Student: The target is a DUF1488 domain-containing protein from Gammaproteobacteria, possibly a single domain of it: MEFEDAASWDDKFSGVKFAAKAAGKRYIFAVSRSALIDFFQTADTKEQAFLNFEENRSRFERLATRRVVEEKLPHDDGPIVITYLICIEYQL

The binder is a nanobody, which starts as: QLQLVESGGGLVQAGGSMRLSCAASGTVDYFSMGWHRQAPGKQRELVAKILRGRIVYDDSVKGRFTISRDNTKNTVYLQMNSLKVEDTAVYYCAAAILGEYVRRYWGQGTQVTVSS

In silico complex, binder last:
Amino acid sequence: MEFEDAASWDDKFSGVKFAAKAAGKRYIFAVSRSALIDFFQTADTKEQAFLNFEENRSRFERLATRRVVEEKLPHDDGPIVITYLICIEYQL
Amino acid sequence: QLQLVESGGGLVQAGGSMRLSCAASGTVDYFSMGWHRQAPGKQRELVAKILRGRIVYDDSVKGRFTISRDNTKNTVYLQMNSLKVEDTAVYYCAAAILGEYVRRYWGQGTQVTVSS
Repeated sequence: MEFEDAASWDDKFSGVKFAAKAAGKRYIFAVSRSALIDFFQTADTKEQAFLNFEENRSRFERLATRRVVEEKLPHDDGPIVITYLICIEYQL
Repeated sequence: QLQLVESGGGLVQAGGSMRLSCAASGTVDYFSMGWHRQAPGKQRELVAKILRGRIVYDDSVKGRFTISRDNTKNTVYLQMNSLKVEDTAVYYCAAAILGEYVRRYWGQGTQVTVSS
């Protein structure tokens, strides 16, 4: 998968969104604030969530790829959510 | 306009050393700077990154590669020691800026070839 360079905060979701393309399809991923904060046990701020994402971006990208490939998730059924439990399950 | 310019790549024998440099244009305070690599037929993968003074290495390069940053020049370096044939790849400088969102920027890449 080819990941796009921008990652943004989504206030409605309360988390970080990022995206990738594969085979002409665009996949949107959303990492929850609780995954970014509670999993890493850091201060509960938007800036700290971005720090946790950027520090671990390659790990989130690998997890996102694994979910799409292994679970055969569709590109057009809304954002693929990466929760705290998903981070545990996929051994982030 | 942000531009990242890599230098220092080339051909080296296995067991040798090489130092890569990446100069970032402008006076922007980068949120992170680092290196990725893409071997033939593989995805581009992280090698090393500096984020607010913290350093992240891929497990395959720990103990052999050292990343450093000169904040006065917006330049990041990758010292590569004990090079292996498996380290052969195009090496890309990467930098990120934090604003209302995080945006990642790439250099054009520099070829590193490790011969046996």

Where is its site on the target?

Tutor: It spans a helical stretch, including target F50, L51, F53, E54, E55, R57 and E61, and a segment near the N terminus, where target D5 lies in a loop and A6 to S8 in a strand. The structures and the effects on binding all come from computation, not measurement. Numbering is sequential along each chain and follows no antibody scheme.

Student: Each candidate is compared with the best design so far, the parent sequence. Could L51Y strengthen binding?

Tutor: No, it is predicted to reduce binding. Binder L51, in CDR2, rests against target L51, E54 and E55. With tyrosine there is no reliable model of the complex, so I can only infer that the ring is too bulky.

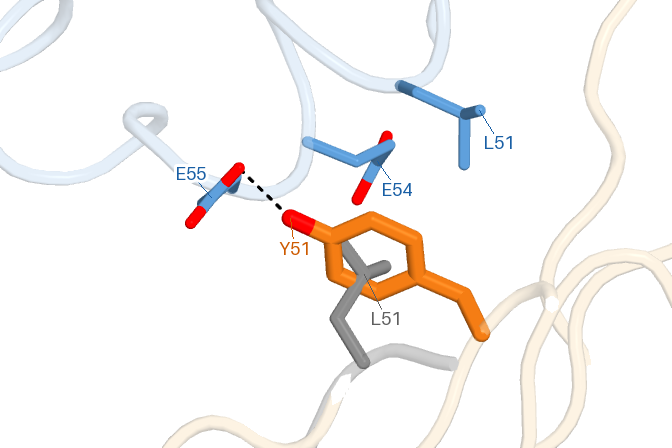
L51Y beside target L51, E54 and E55, with the old side chain gray, the new one orange and target residues blue. These views use one predicted model apiece and draw its polar contacts as dashes; a bond that most other predictions lack is treated as absent in the text.

Student: Is Y101I a favourable change?

Tutor: Yes, it is predicted to be favourable, and it enters the parent sequence. The tyrosine in CDR3 lies against target A6 and S8, while isoleucine touches only S8. The contacts don't explain the gain, though a beta-branched residue may suit an extended backbone alongside the target's strand.

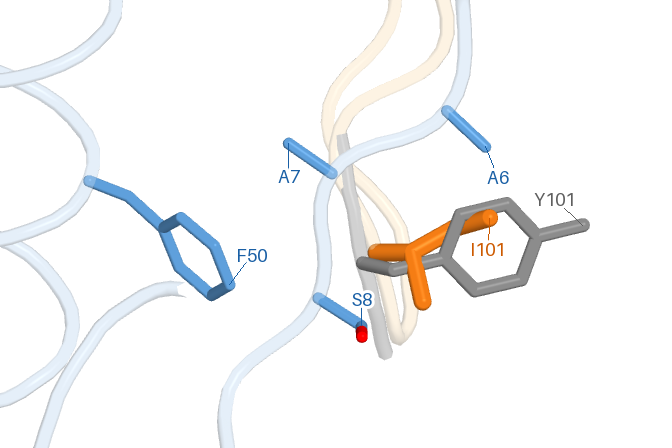
Y101I beside target A6, A7, S8 and F50.

Student: How would you rate R103F?

Tutor: Very harmful, according to the prediction. Binder R103, in CDR3, only grazes target D5 and A6, yet the phenylalanine candidate cannot be placed with confidence. Such light contact doesn't account for so large a loss.

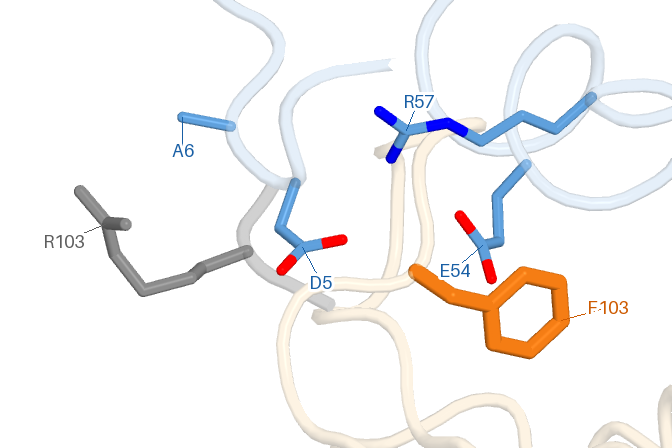
R103F laid onto the earlier design's pose, with target D5, A6, E54 and R57.

Student: Could S32A improve binding?

Tutor: No, predicted binding falls sharply. Binder S32, in CDR1, sits against target E54 and hydrogen-bonds to it. Alanine gives no dependable pose, and since it lacks only the hydroxyl, that bond probably matters.

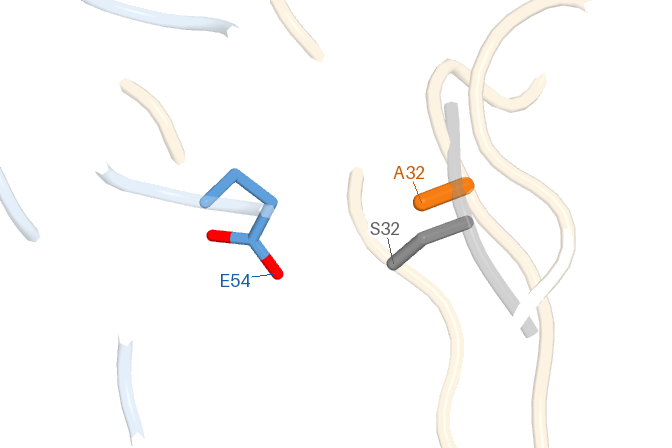
S32A beside target E54.

Student: Would L51V be favourable?

Tutor: Yes, the model favors it, and it is carried forward. Valine keeps the contacts with target E54 and E55 but gives up target L51, while binder K49 now also leans on target E55. Given the tyrosine result, a compact side chain may let CDR2 settle better against the helix.

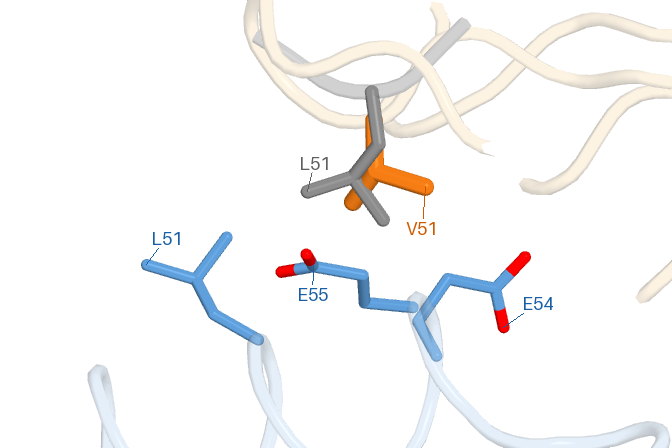
L51V beside target L51, E54 and E55.

Student: Rate R54Y as a replacement.

Tutor: Strongly harmful, in the prediction. Binder R54, in CDR2, forms a salt bridge with target E55. Tyrosine has no positive charge to offer that carboxylate, which may be why this candidate finds no convincing placement.

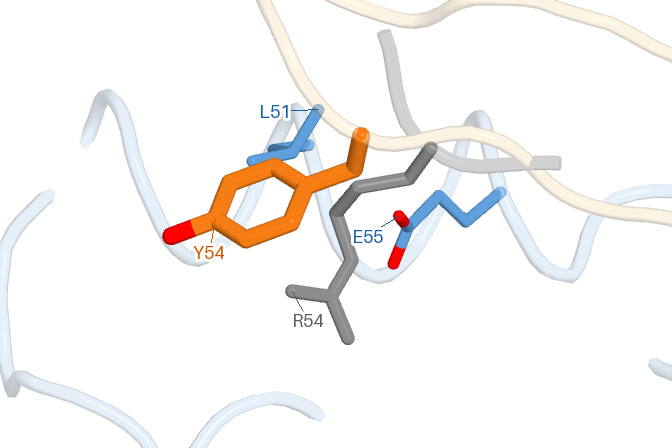
R54Y beside target L51 and E55.

Student: Could R103Y boost affinity?

Tutor: No, it is expected to lower affinity greatly. The arginine's faint contact with target D5 and A6 gives way to an uncertain pose, as with phenylalanine. Perhaps its charge suits this acidic site, or it supports the shape of CDR3, but the contacts establish neither.

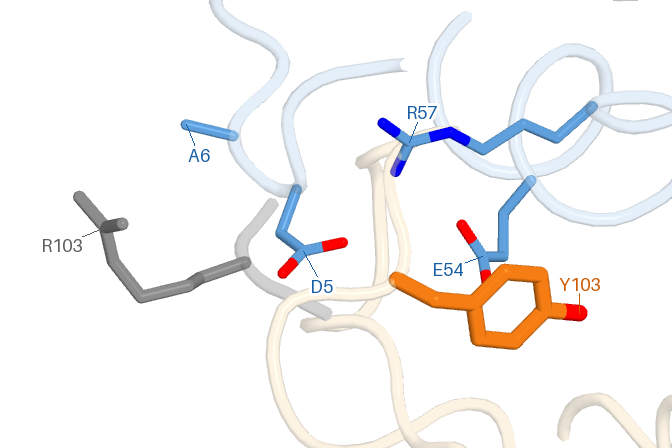
R103Y laid onto the earlier design's pose, with target D5, A6, E54 and R57.

Student: Is R54G a change for the better?

Tutor: No, it is computed to be very unfavourable. The salt bridge to target E55 disappears, and glycine makes no consistent contact with the target. Since both a large neutral residue and a tiny one fare badly, the missing charge is the likeliest shared cause.

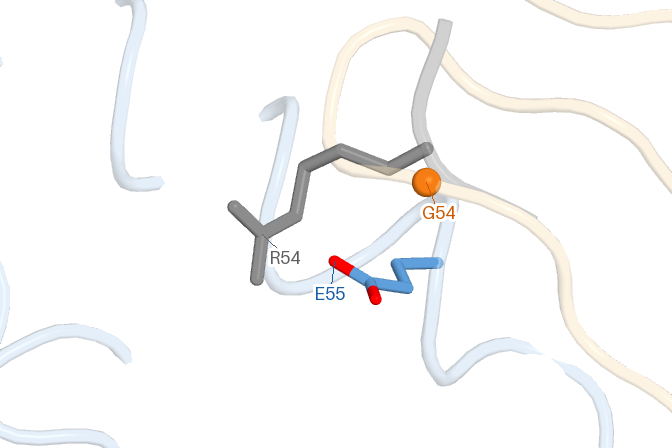
R54G beside target E55.

Student: How does V102L rate?

Tutor: Highly beneficial, by prediction, and it joins the parent sequence. Binder V102, in CDR3, makes a backbone-to-backbone hydrogen bond with target A7 and touches target F50. Leucine keeps both and also nestles against target A7, F53 and E54. Its longer side chain appears to fill a largely hydrophobic space between strand and helix.

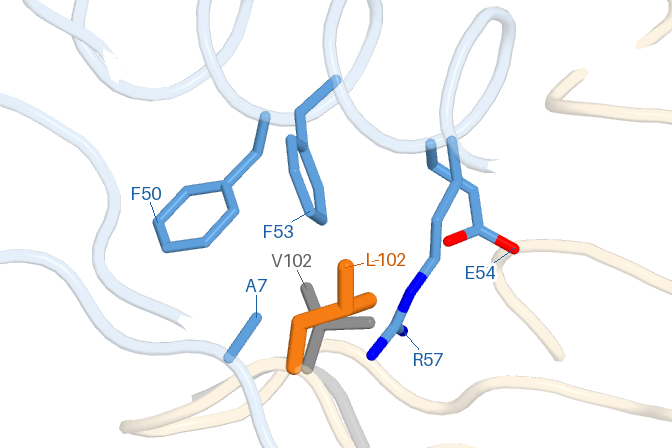
V102L beside target A7, F50, F53, E54 and R57.

Student: Could V56H tighten binding?

Tutor: No, predicted binding stays about level, so the parent sequence keeps valine. This CDR2 residue lies against target E55. Histidine retains that contact and adds a hydrogen bond to it, and binder V51 picks up contact with target L51. A new hydrogen bond may only repay the cost of displacing water from its partners.

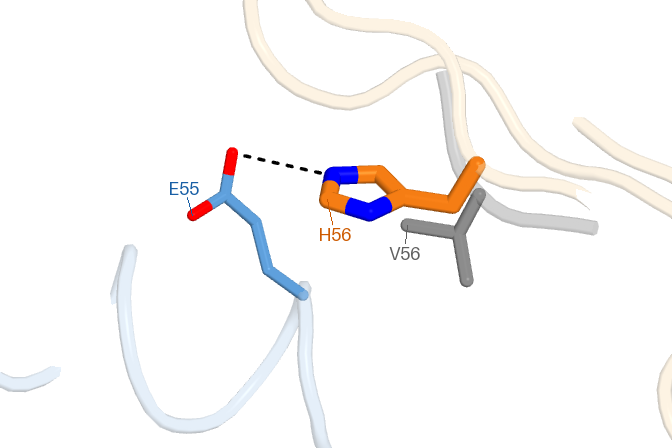
V56H beside target E55.

Student: Would you call L102I favourable?

Tutor: No, it is modelled as unfavourable. Isoleucine preserves the backbone bond to target A7 and the contact with F50, but loses leucine's packing against target A7, F53 and E54. Binder K49 also stops leaning on target E55. The two side chains are isomers, so shape seems to matter: branching next to the backbone may put the bulk in a less useful place.

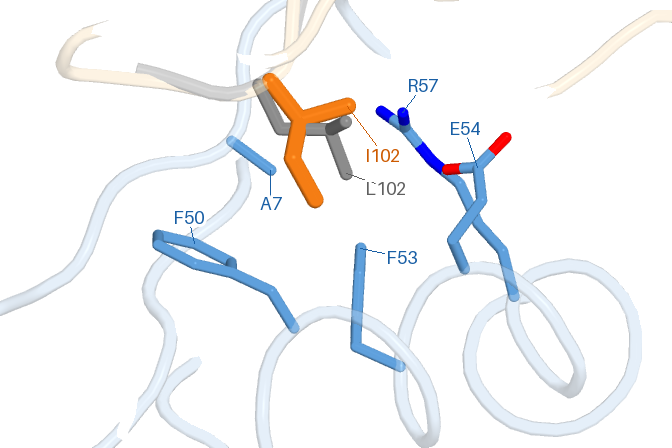
L102I beside target A7, F50, F53, E54 and R57.

Student: Rate R104Y for its effect on binding.

Tutor: It is predicted to be severely harmful. Binder R104, in CDR3, forms salt bridges with target D5 and E61 and a backbone hydrogen bond with D5. It lies against target D5 and R57, despite sharing the latter's charge. Tyrosine still touches target D5 and gains packing and a hydrogen bond with target E54, but both salt bridges and the backbone bond go, as does binder K49's contact with target E55. A neutral ring apparently cannot replace a charge that links the two parts of the site.

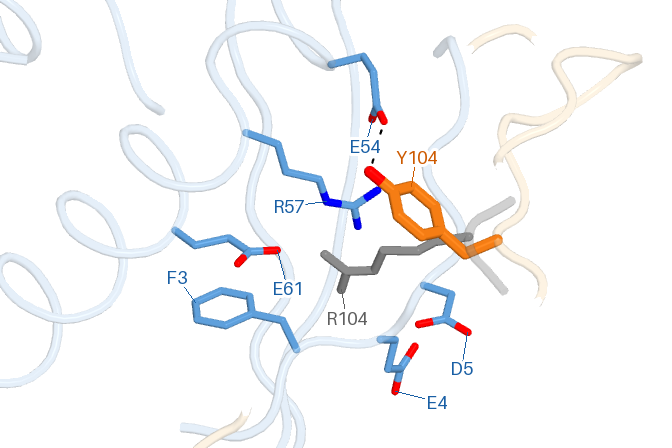
R104Y beside target F3, E4, D5, E54, R57 and E61.

Student: Could S32Q increase affinity?

Tutor: No, a large drop is predicted. Serine's hydrogen bond and close fit with target E54 give way to a complex that cannot be modelled reliably. Glutamine can also donate hydrogen bonds, so its extra length may be the difficulty.

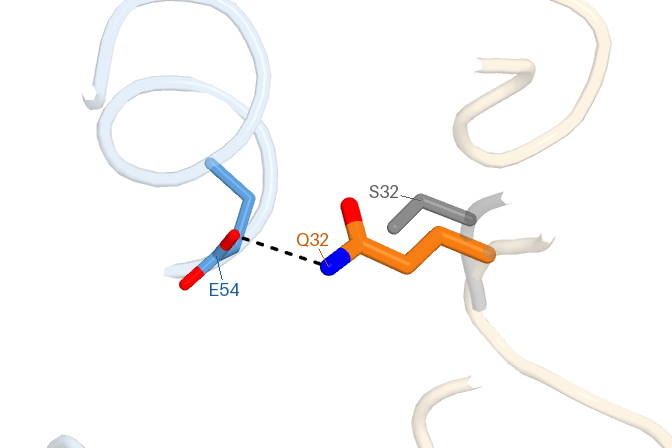
S32Q beside target E54.

Student: Is L102A a helpful replacement?

Tutor: No, the prediction is strongly unfavourable. Alanine holds the backbone bond to target A7, but of leucine's packing partners only target F50 remains. Binder F31 also loses its own contact with that phenylalanine. A methyl group probably leaves empty much of the space that leucine fills.

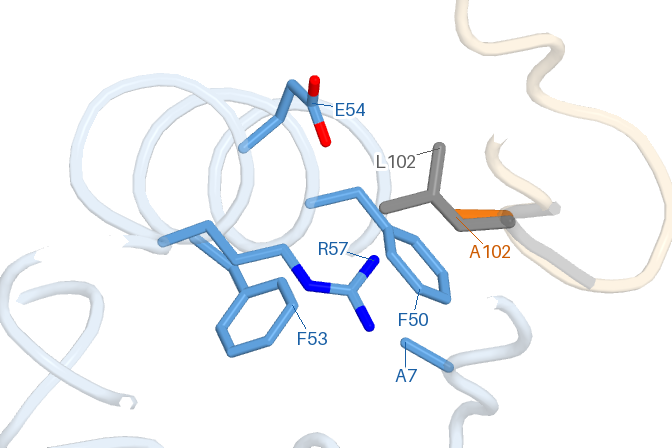
L102A beside target A7, F50, F53, E54 and R57.

Student: What is your rating of V56I?

Tutor: About neutral, as modelled, so valine stays. Both side chains rest on target E55, and the added carbon finds no new partner. Together with histidine, this suggests a fairly tolerant position.

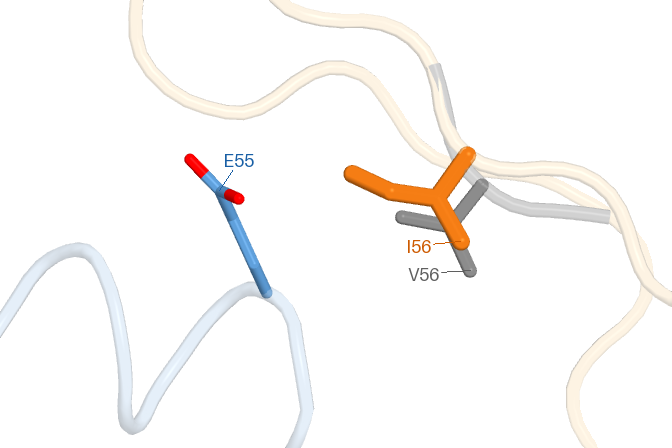
V56I beside target E55.

Student: Could S32R enhance binding?

Tutor: No, binding is expected to be far weaker. Serine's hydroxyl is no longer there for target E54, and no trustworthy pose emerges. Arginine could pair with a glutamate in principle, but there may be no room for it here.

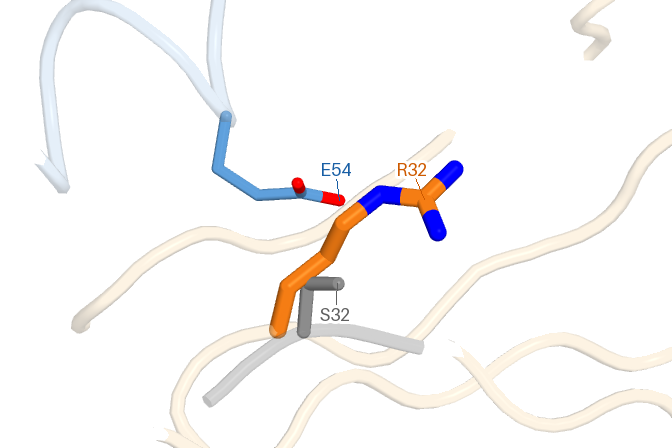
S32R beside target E54.

Student: Does L102N count as favourable?

Tutor: No, it is predicted to be highly unfavourable. Leucine fits against target A7, F50, F53 and E54, whereas the asparagine candidate has no assured position on the target. Asparagine is not much smaller, but its polar amide is probably costly to bury beside two phenylalanines.

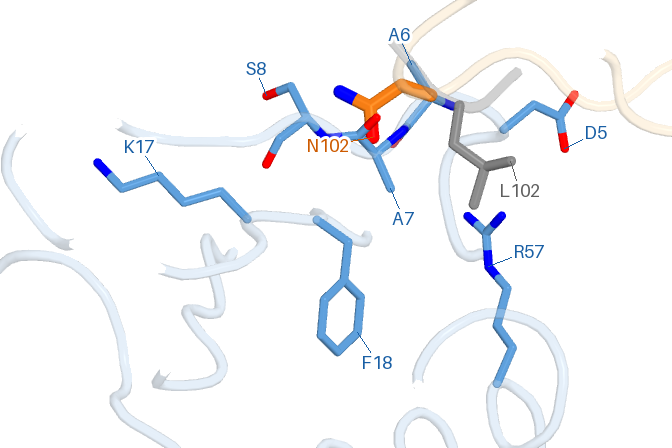
L102N laid onto the earlier design's pose, with target D5, A6, A7, S8, K17, F18 and R57.

Student: Which design ranks best overall?

Tutor: The one carrying L51V, Y101I and V102L. It is predicted to bind far better than the start, and its interface is modelled with confidence. Its sequence is: QLQLVESGGGLVQAGGSMRLSCAASGTVDYFSMGWHRQAPGKQRELVAKIVRGRIVYDDSVKGRFTISRDNTKNTVYLQMNSLKVEDTAVYYCAAAILGEILRRYWGQGTQVTVSS

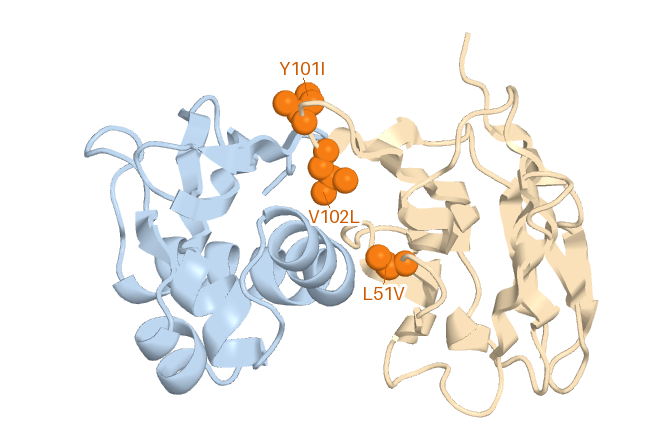
The whole final complex, with the target pale blue, the binder pale orange and the side chains that differ from the start as orange spheres.

Student: What does this target want from a binder?

Tutor: The predictions favor a well-fitted hydrophobic centre, surrounded by partners for the target's acidic residues. At the centre, binder position 102 does best as leucine, reaching target F50 and F53 while its backbone bonds to target A7. Binder F31 and L98 also cover target F50, though no candidate tests them.

Around it, the predictions favor arginine at binder 104 for target D5 and E61, arginine at binder 54 for target E55, and serine, a small hydrogen-bond donor, at binder 32 for target E54. Binder K49 adds a salt bridge to target E54 and binder W106 a hydrogen bond to target D5, both also untested. Valine at binder 51 and isoleucine at 101 are preferred to the larger residues compared there, while 56 accepts valine, histidine or isoleucine about equally.

The binder changes they argue against are removing the charge at 54 or 104, adding bulk at 51, lengthening 32 or dropping its hydroxyl, and making 102 small, polar or beta-branched. They also disfavor an aromatic ring in place of binder R103, a residue that seems to matter even though it hardly meets the target.